Minibinder designs against a Forsythia ovata zinc-binding dehydrogenase family protein

The target is a zinc-binding dehydrogenase family protein from Forsythia ovata.

Target sequence: MSVDRNILYLSSYSNKRNGLLEGGKFLQSEFSKSVTGICAYFGFYEVCNPKPGKRVYVSAASGAIGQLVGQFAKLMGCYVVGSAGSEEKVHLLKNKFGFDEAFNYKEEHDLAKALERYFPDGIDIYFENVGGKMLDAVLVNMRLRGRIAVCGMVSQYNLNQREGVKNLMCLIQKRIRMEGFVVYDYYDEYYSKFLQTLLTYVKEGKITYVRHCSRP

Starting binder sequence: RRRRRRRLERFLDRLMEARRHNHENFVIEAEFPDFDELLFTAMTVFQILAANNDDDDFDVYEDENGFFTFDFDNMRMDLFERDGRFVLEIEFRR

In silico complex, binder last:
Amino acid sequence: MSVDRNILYLSSYSNKRNGLLEGGKFLQSEFSKSVTGICAYFGFYEVCNPKPGKRVYVSAASGAIGQLVGQFAKLMGCYVVGSAGSEEKVHLLKNKFGFDEAFNYKEEHDLAKALERYFPDGIDIYFENVGGKMLDAVLVNMRLRGRIAVCGMVSQYNLNQREGVKNLMCLIQKRIRMEGFVVYDYYDEYYSKFLQTLLTYVKEGKITYVRHCSRP
Amino acid sequence: RRRRRRRLERFLDRLMEARRHNHENFVIEAEFPDFDELLFTAMTVFQILAANNDDDDFDVYEDENGFFTFDFDNMRMDLFERDGRFVLEIEFRR
């Protein structure tokens, strides 16, 4: 198992003051790609335990994590639906990232019914980036023994008072596994695995990566 | 390795508590004994608070003008060394 090449690079920076300053730009770029890549890789492959034919829902799907999850899921042979907050992002999901379906959650007054339309047979895997009402809507649409990887809850970060989740009984009724994870625990083990997978797919033309950067 | 997880957990609790009770700009700082702990803590903060953002306000920005700076929508993280200690500084903006 070869997990140490890029970890060694970062560790070299931790042991050298000059290396930290000289590698600032590269380290900043590697930092962002490492976090999003490891989150997507570990969250999808290890927490969700996917198999061909599974029905996968990704929230915040056009973001750096979600776009990778969707593409990994498609390469695995899954049926993949994503949601995003604008029509431009929905277009990217379908036409650039290969999602089977995509929708703008801001145009849906009833998220549970929207998910029922896109998943008439239910959801096997939910990659959670949003939380709150979205998680509630997903829970009622989950299939028996479905899995939820909790990577973030972006809808909750700025609320003065966080929204509760009402449908947690679904965990019992459907034997759902819901698991949160943090990159801190898995960076050393998974960075090399992610990078090898990503580089292979990019070289083969199977994965596209798009960042939404604002510049000064 | 895993024995340092309590420091991470306490920092995350402190950070989330500060966000709950602050509706204006504020800054939170922490110091770490080594760069790896600083880096992995910053990665976790980025994962939880920034990397999952898909709203129109979400941007990933690399700042070339300073130490290590990651500037997102309403959050800025600076990673630097000060007086032989490794510092994470997080500014929240409205």

All structures and binding effects here are computed rather than measured, and may be mistaken.

With F35L+T44S+F46Y in the starting binder, predicted binding deteriorates. On helix 2, F46 rests against target F31, S32 and V35; tyrosine hydrogen-bonds to S32 and reaches T36 but leaves F31. Binder S44 gives up threonine's hydrogen bond to the target's Y184 backbone, and L35 loses a faint touch on target Y13. The binder shifts, breaking its R5 salt bridge to target D185. No single swap can be blamed, and the starting binder remains the parent sequence.

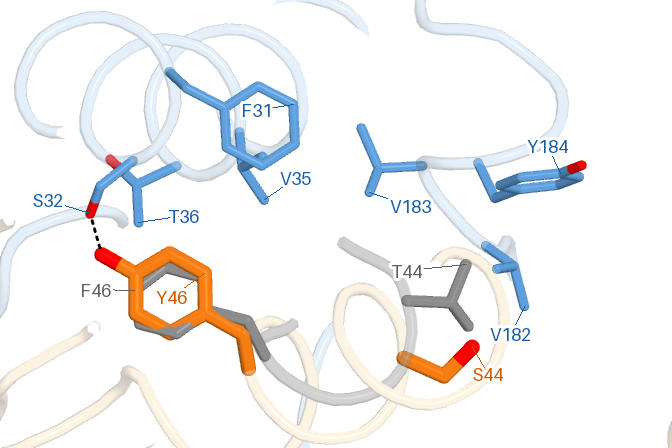
F46Y and T44S beside target F31, S32, V35, T36 and V182 to Y184, with old side chains gray, new ones orange and target residues blue. Throughout, dashed lines are the polar contacts of just the one model drawn; a bond that most other predictions lack is treated as absent in the text.

Predicted binding strength for R20A+F40L is higher than for the parent sequence. Binder R20, on helix 1, sits near target R162, so alanine plausibly relieves repulsion between positive charges. On helix 2, L40 lies against target Y184 and Y187 as phenylalanine did. The binder's D54 backbone also gains a hydrogen bond to target S62. Both swaps carry forward.

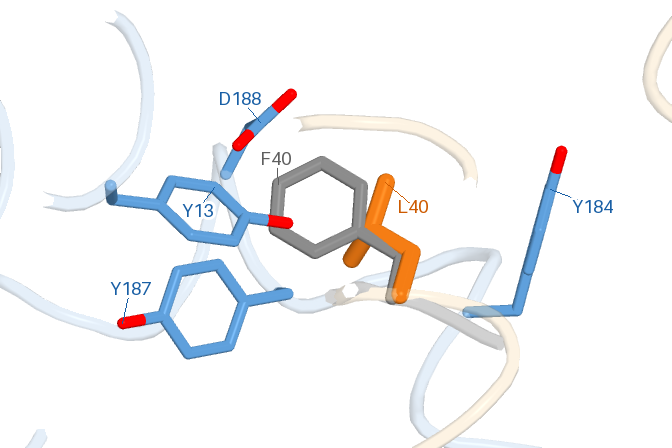
F40L with target Y13, Y184, Y187 and D188.

The F35L+L40A+A42F design is predicted to bind worse. Binder L35 loses target Y13, and A40 keeps Y184 but no longer reaches Y187, while F42 meets target F31 just as alanine did. The binder moves, and its L39 and M43 leave target F31 and V35 respectively. Thinner hydrophobic packing along helix 2 may be the cost, and the swaps are dropped.

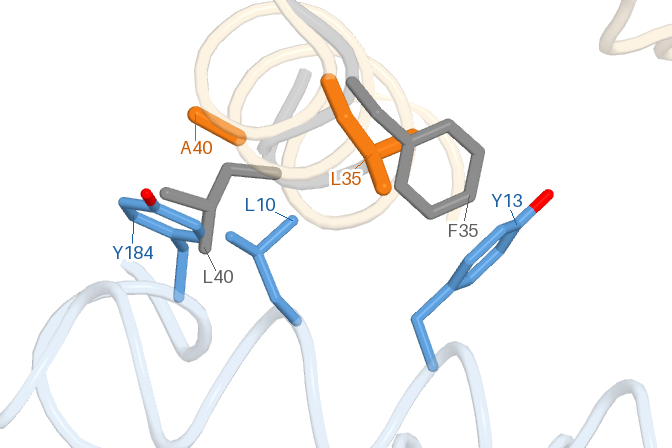
F35L and L40A with target L10, Y13 and Y184, the old binder overlaid on the new pose.

For L49M+F58H, the predicted call is little change in binding. Binder M49 only grazes target Y157, where leucine sat snugly, and H58 on strand 2 loses phenylalanine's contact with target S32. A new contact between binder D57 and target S214 may offset these losses. The parent sequence stays.

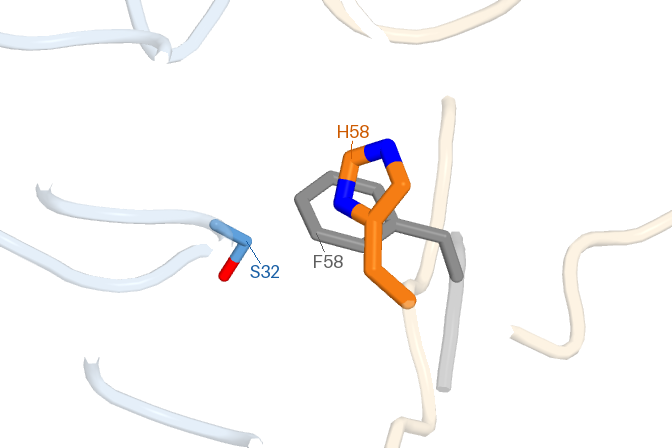
F58H with target S32.

Grafting L8F+L49Y onto the parent sequence improves its modelled grip. The partners are unchanged: binder position 8 on helix 1 meets target Y184, and position 49 on helix 2 meets target Y157. Aromatic rings may cover these tyrosines more fully than leucines do, though the contacts do not show which swap matters. Both are kept.

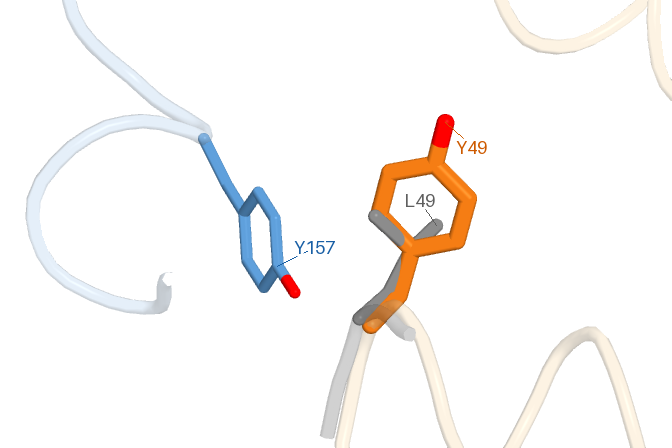
L49Y with target Y157.

F8Y+F46Q versus the parent sequence gives a large predicted advantage to the parent. Binder Y8 still lies on target Y184, but Q46 loses the hold that phenylalanine had on target F31, S32 and V35. The pose changes, and binder N52 no longer nestles against target C151. A polar amide replacing a ring on this largely hydrophobic patch is the likelier cause, although it is not tested alone. Neither swap is kept.

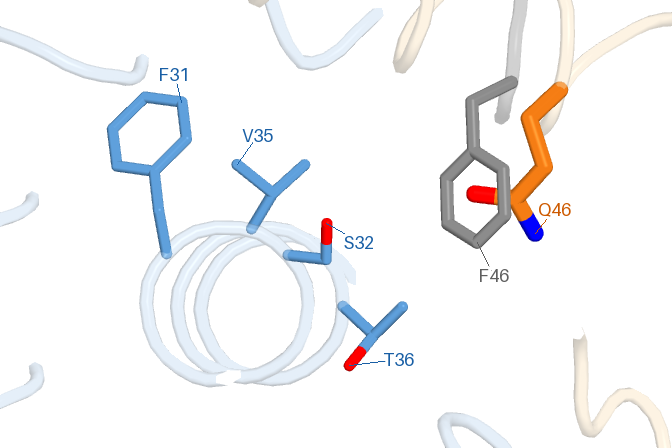
F46Q with target F31, S32, V35 and T36.

With F35L+A51M, predicted binding is essentially unchanged. Either side chain at binder position 35 contacts target L20. In the loop after helix 2, M51 settles against target V35, T36 and I65, a surface alanine scarcely reaches. The binder also shifts and its F58 leaves target S32, perhaps cancelling that gain. The parent sequence stands.

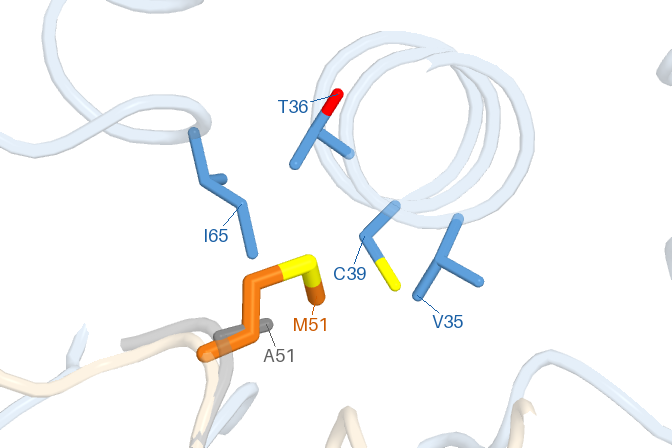
A51M with target V35, T36, C39 and I65.

Computed binding strength for F68I+F86L is level with the parent sequence. On strand 3, binder position 68 trades target L20, G24 and F26 for L27, so a smaller hydrophobic side chain appears adequate. Position 86, on strand 5, has no lasting target contact in either form. The swaps are not adopted.

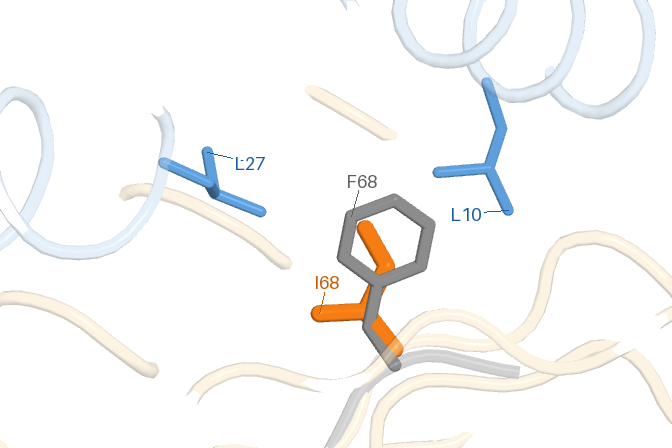
F68I with target L10 and L27, the old binder overlaid on the new pose.

The D36H+A50G design is expected to bind better. On helix 2, binder D36 only brushes target R17, whereas H36 hydrogen-bonds to target D188, an acid that should suit histidine better than another carboxylate. Position 50 stays clear of the target, but glycine might let the helix end adjust: binder A51 now rests on target I65. Binder E37 also gains packing and a hydrogen bond with target Y184. This becomes the parent sequence.

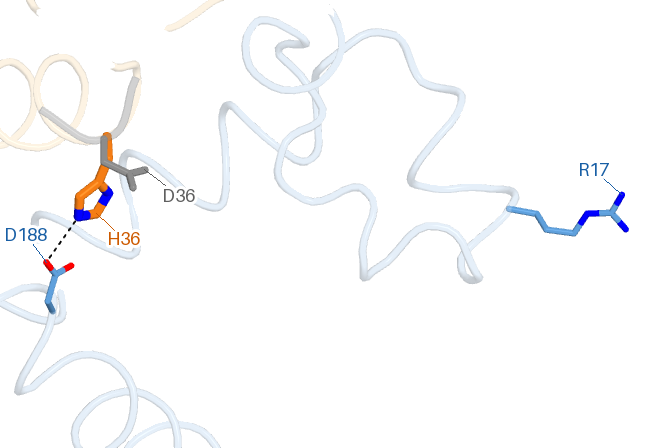
D36H with target R17 and D188.

For R19F+T41A, the predicted call is reduced binding. On helix 1, R19 hydrogen-bonds to target N158 and the Y157 backbone. Phenylalanine cannot make those bonds, and instead lies against target Q156, Y157 and R162, with a backbone hydrogen bond to R162. Binder position 41 is marginal to target Y184 either way, but the pose shifts and binder E37 loses that tyrosine. The lost polar contacts may contribute, and the design is set aside.

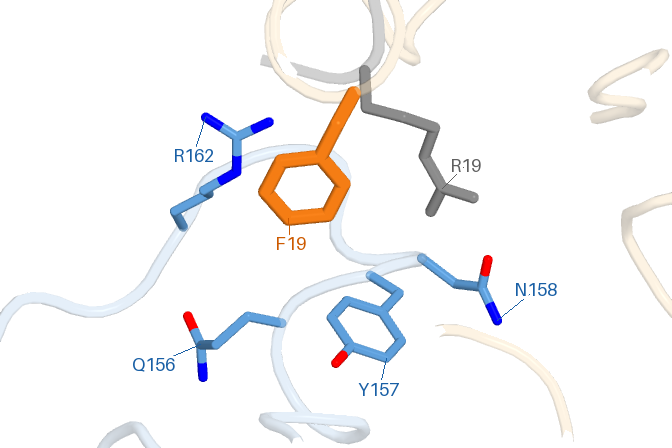
R19F with target Q156, Y157, N158 and R162.

Adding N53L+D56E leaves the modelled grip about the same. Both swaps lie in the binder's acidic loop after helix 2. L53 loses asparagine's faint contacts with target A60, G63 and V154. E56 gives up aspartate's hydrogen bond to the target's A64 backbone and only skims H212 to S214. New contacts, from binder N22 to target Y157 and binder A42 to target F31, may compensate. Nothing carries forward.

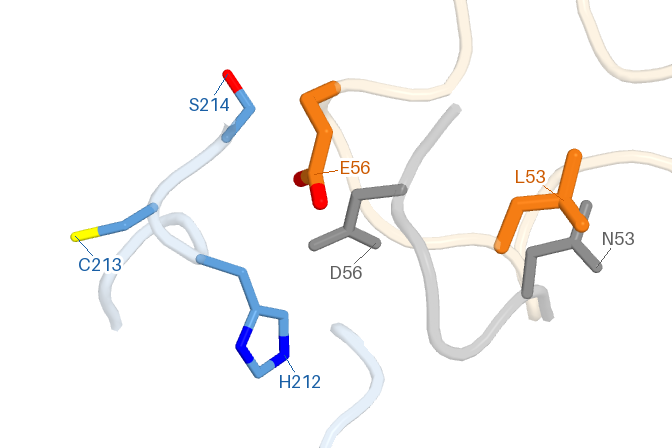
D56E and N53L with target H212, C213 and S214, the old binder overlaid on the new pose.

D56S+F68M versus the parent sequence is a predicted tie. Binder S56 loses aspartate's contacts with target A64 and H212, while M68 lies on target L27 as phenylalanine does. The D56 contacts therefore seem dispensable in this pose. The parent sequence is retained.

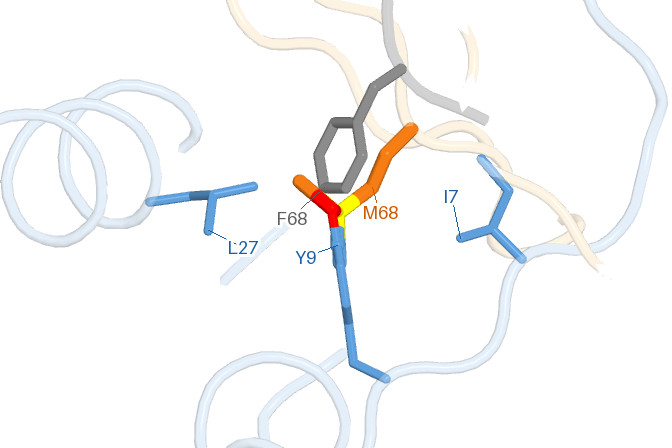
F68M with target I7, Y9 and L27.

With R19F+T44S+F92Y, predicted binding improves. Binder F19 again forfeits arginine's hydrogen bonds and now barely meets target Y157, but Y92 on strand 5 hydrogen-bonds to target N158, which F92 only approached. Binder S44 loses packing on target V182 yet keeps its bond to the Y184 backbone. In the shifted pose, binder F46 moves from target F31 to T36, and binder N52 trades target C151 for a hydrogen bond to N129. R19F and T44S each appeared in a weaker design, so Y92 taking over N158 is an attractive but unproven explanation. All three swaps are kept.

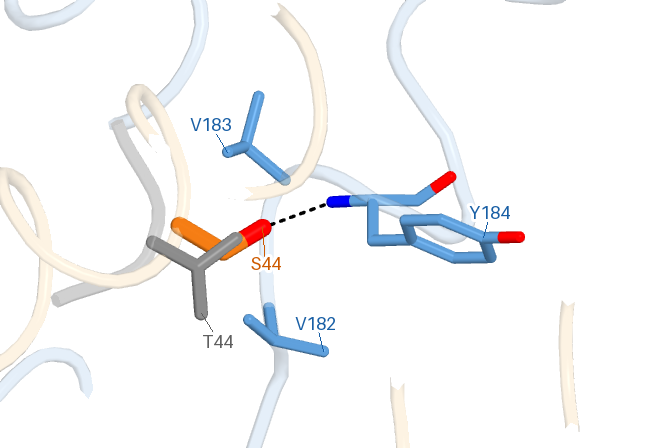
T44S with target V182, V183 and Y184.

Predicted binding strength for D54N+R94K is lower than for the parent sequence. In the acidic loop, D54 forms a salt bridge with target K89, hydrogen-bonds to S62 and G85, and fits against A60 and A84. Neutral N54 loses all of this and merely grazes target A64. The binder moves, and its D55 also loses K89. Terminal K94 gains a hydrogen bond to target N160, so the missing charge at 54 is the more plausible cause. The design is dropped.

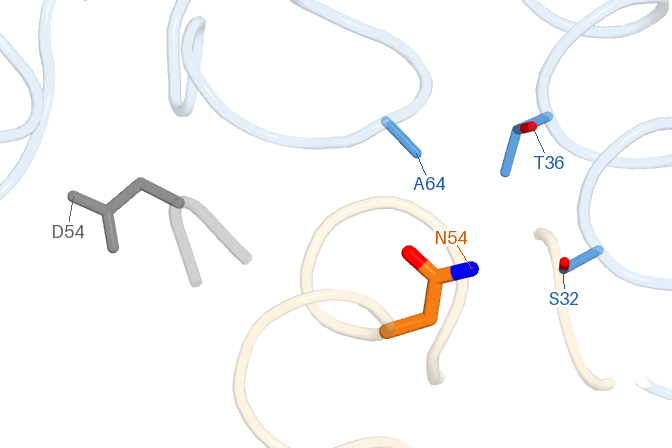
D54N with target S32, T36 and A64, the old binder overlaid on the new pose.

The L39M+D55P design is predicted to bind about equally well. Binder M39 keeps leucine's contact with target F31. P55 exchanges a salt bridge to target K89 and a hydrogen bond to H212 for packing on A64 and V210, with some repositioning of the binder. This acid seems more replaceable than D54. The parent sequence stays.

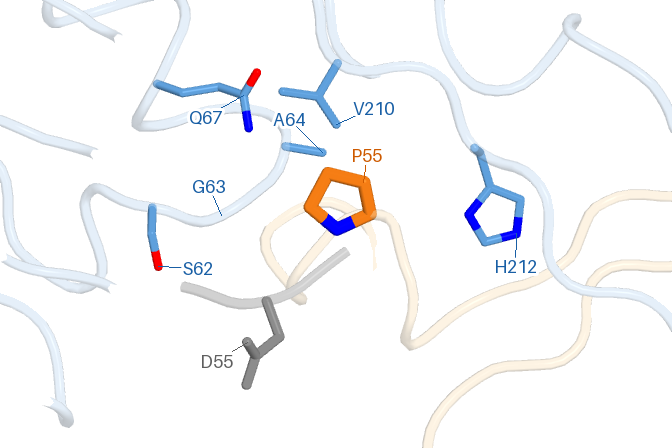
D55P with target S62, G63, A64, Q67, V210 and H212, the old binder overlaid on the new pose.

For A51M+D56E, the predicted call is no real effect on binding. Binder M51 extends beyond target I65 to V35, T36 and C39, but binder F46 loses T36, so the two may compete for that surface. E56 retains aspartate's hydrogen bonds to target Y209, R211 and H212 while losing the one to A64. Neither swap is kept.

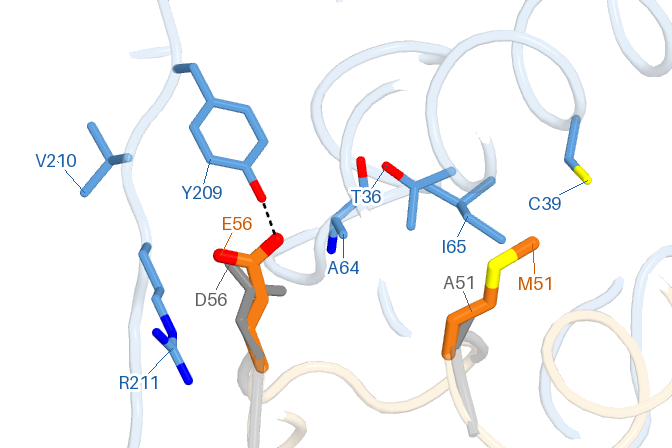
D56E and A51M with target T36, C39, A64, I65, Y209, V210 and R211.

The best design overall carries L8F+R19F+R20A+D36H+F40L+T44S+L49Y+A50G+F92Y. It is predicted to bind far better than the starting binder, with a confidently modelled interface.

Final binder sequence: RRRRRRRFERFLDRLMEAFAHNHENFVIEAEFPDFHELLLTAMSVFQIYGANNDDDDFDVYEDENGFFTFDFDNMRMDLFERDGRFVLEIEYRR

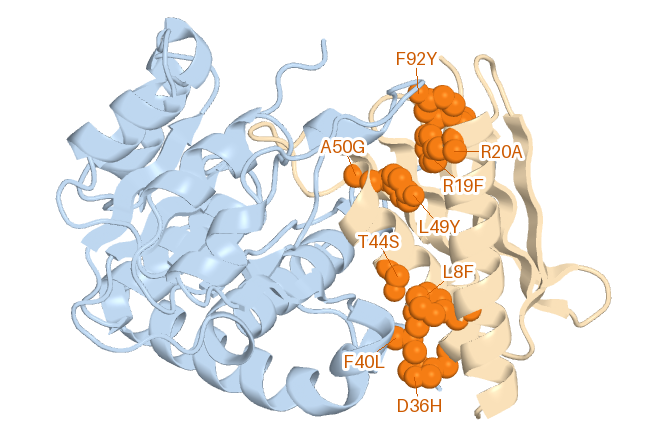
The final complex, with the target pale blue, the binder pale orange and side chains that differ from the start as orange spheres.

The predictions favor a hydrophobic face on helix 2, with binder L39, M43 and F46 covering target F31, V35 and T36, and L40 spanning target Y184 and Y187. They also favor aromatics at binder 8 and 49 against target Y184 and Y157. Around this core, the preferred polar groups are binder H36 facing target D188, Y92 reaching target N158, and an acidic D54 beside target K89. Binder Q47 hydrogen-bonds to the target backbone at C151, F181 and V183, and binder V60 and E62 pair backbone to backbone with the target loop from F26 to S29, but none of these three is varied. Binder positions 51, 55, 56 and 68 appear tolerant.

The predictions argue against a more polar side chain at binder 46, alanine at 40, a neutral residue at 54, and a positive charge at 20 near target R162. Every design combines swaps, so these preferences for individual positions remain inferences.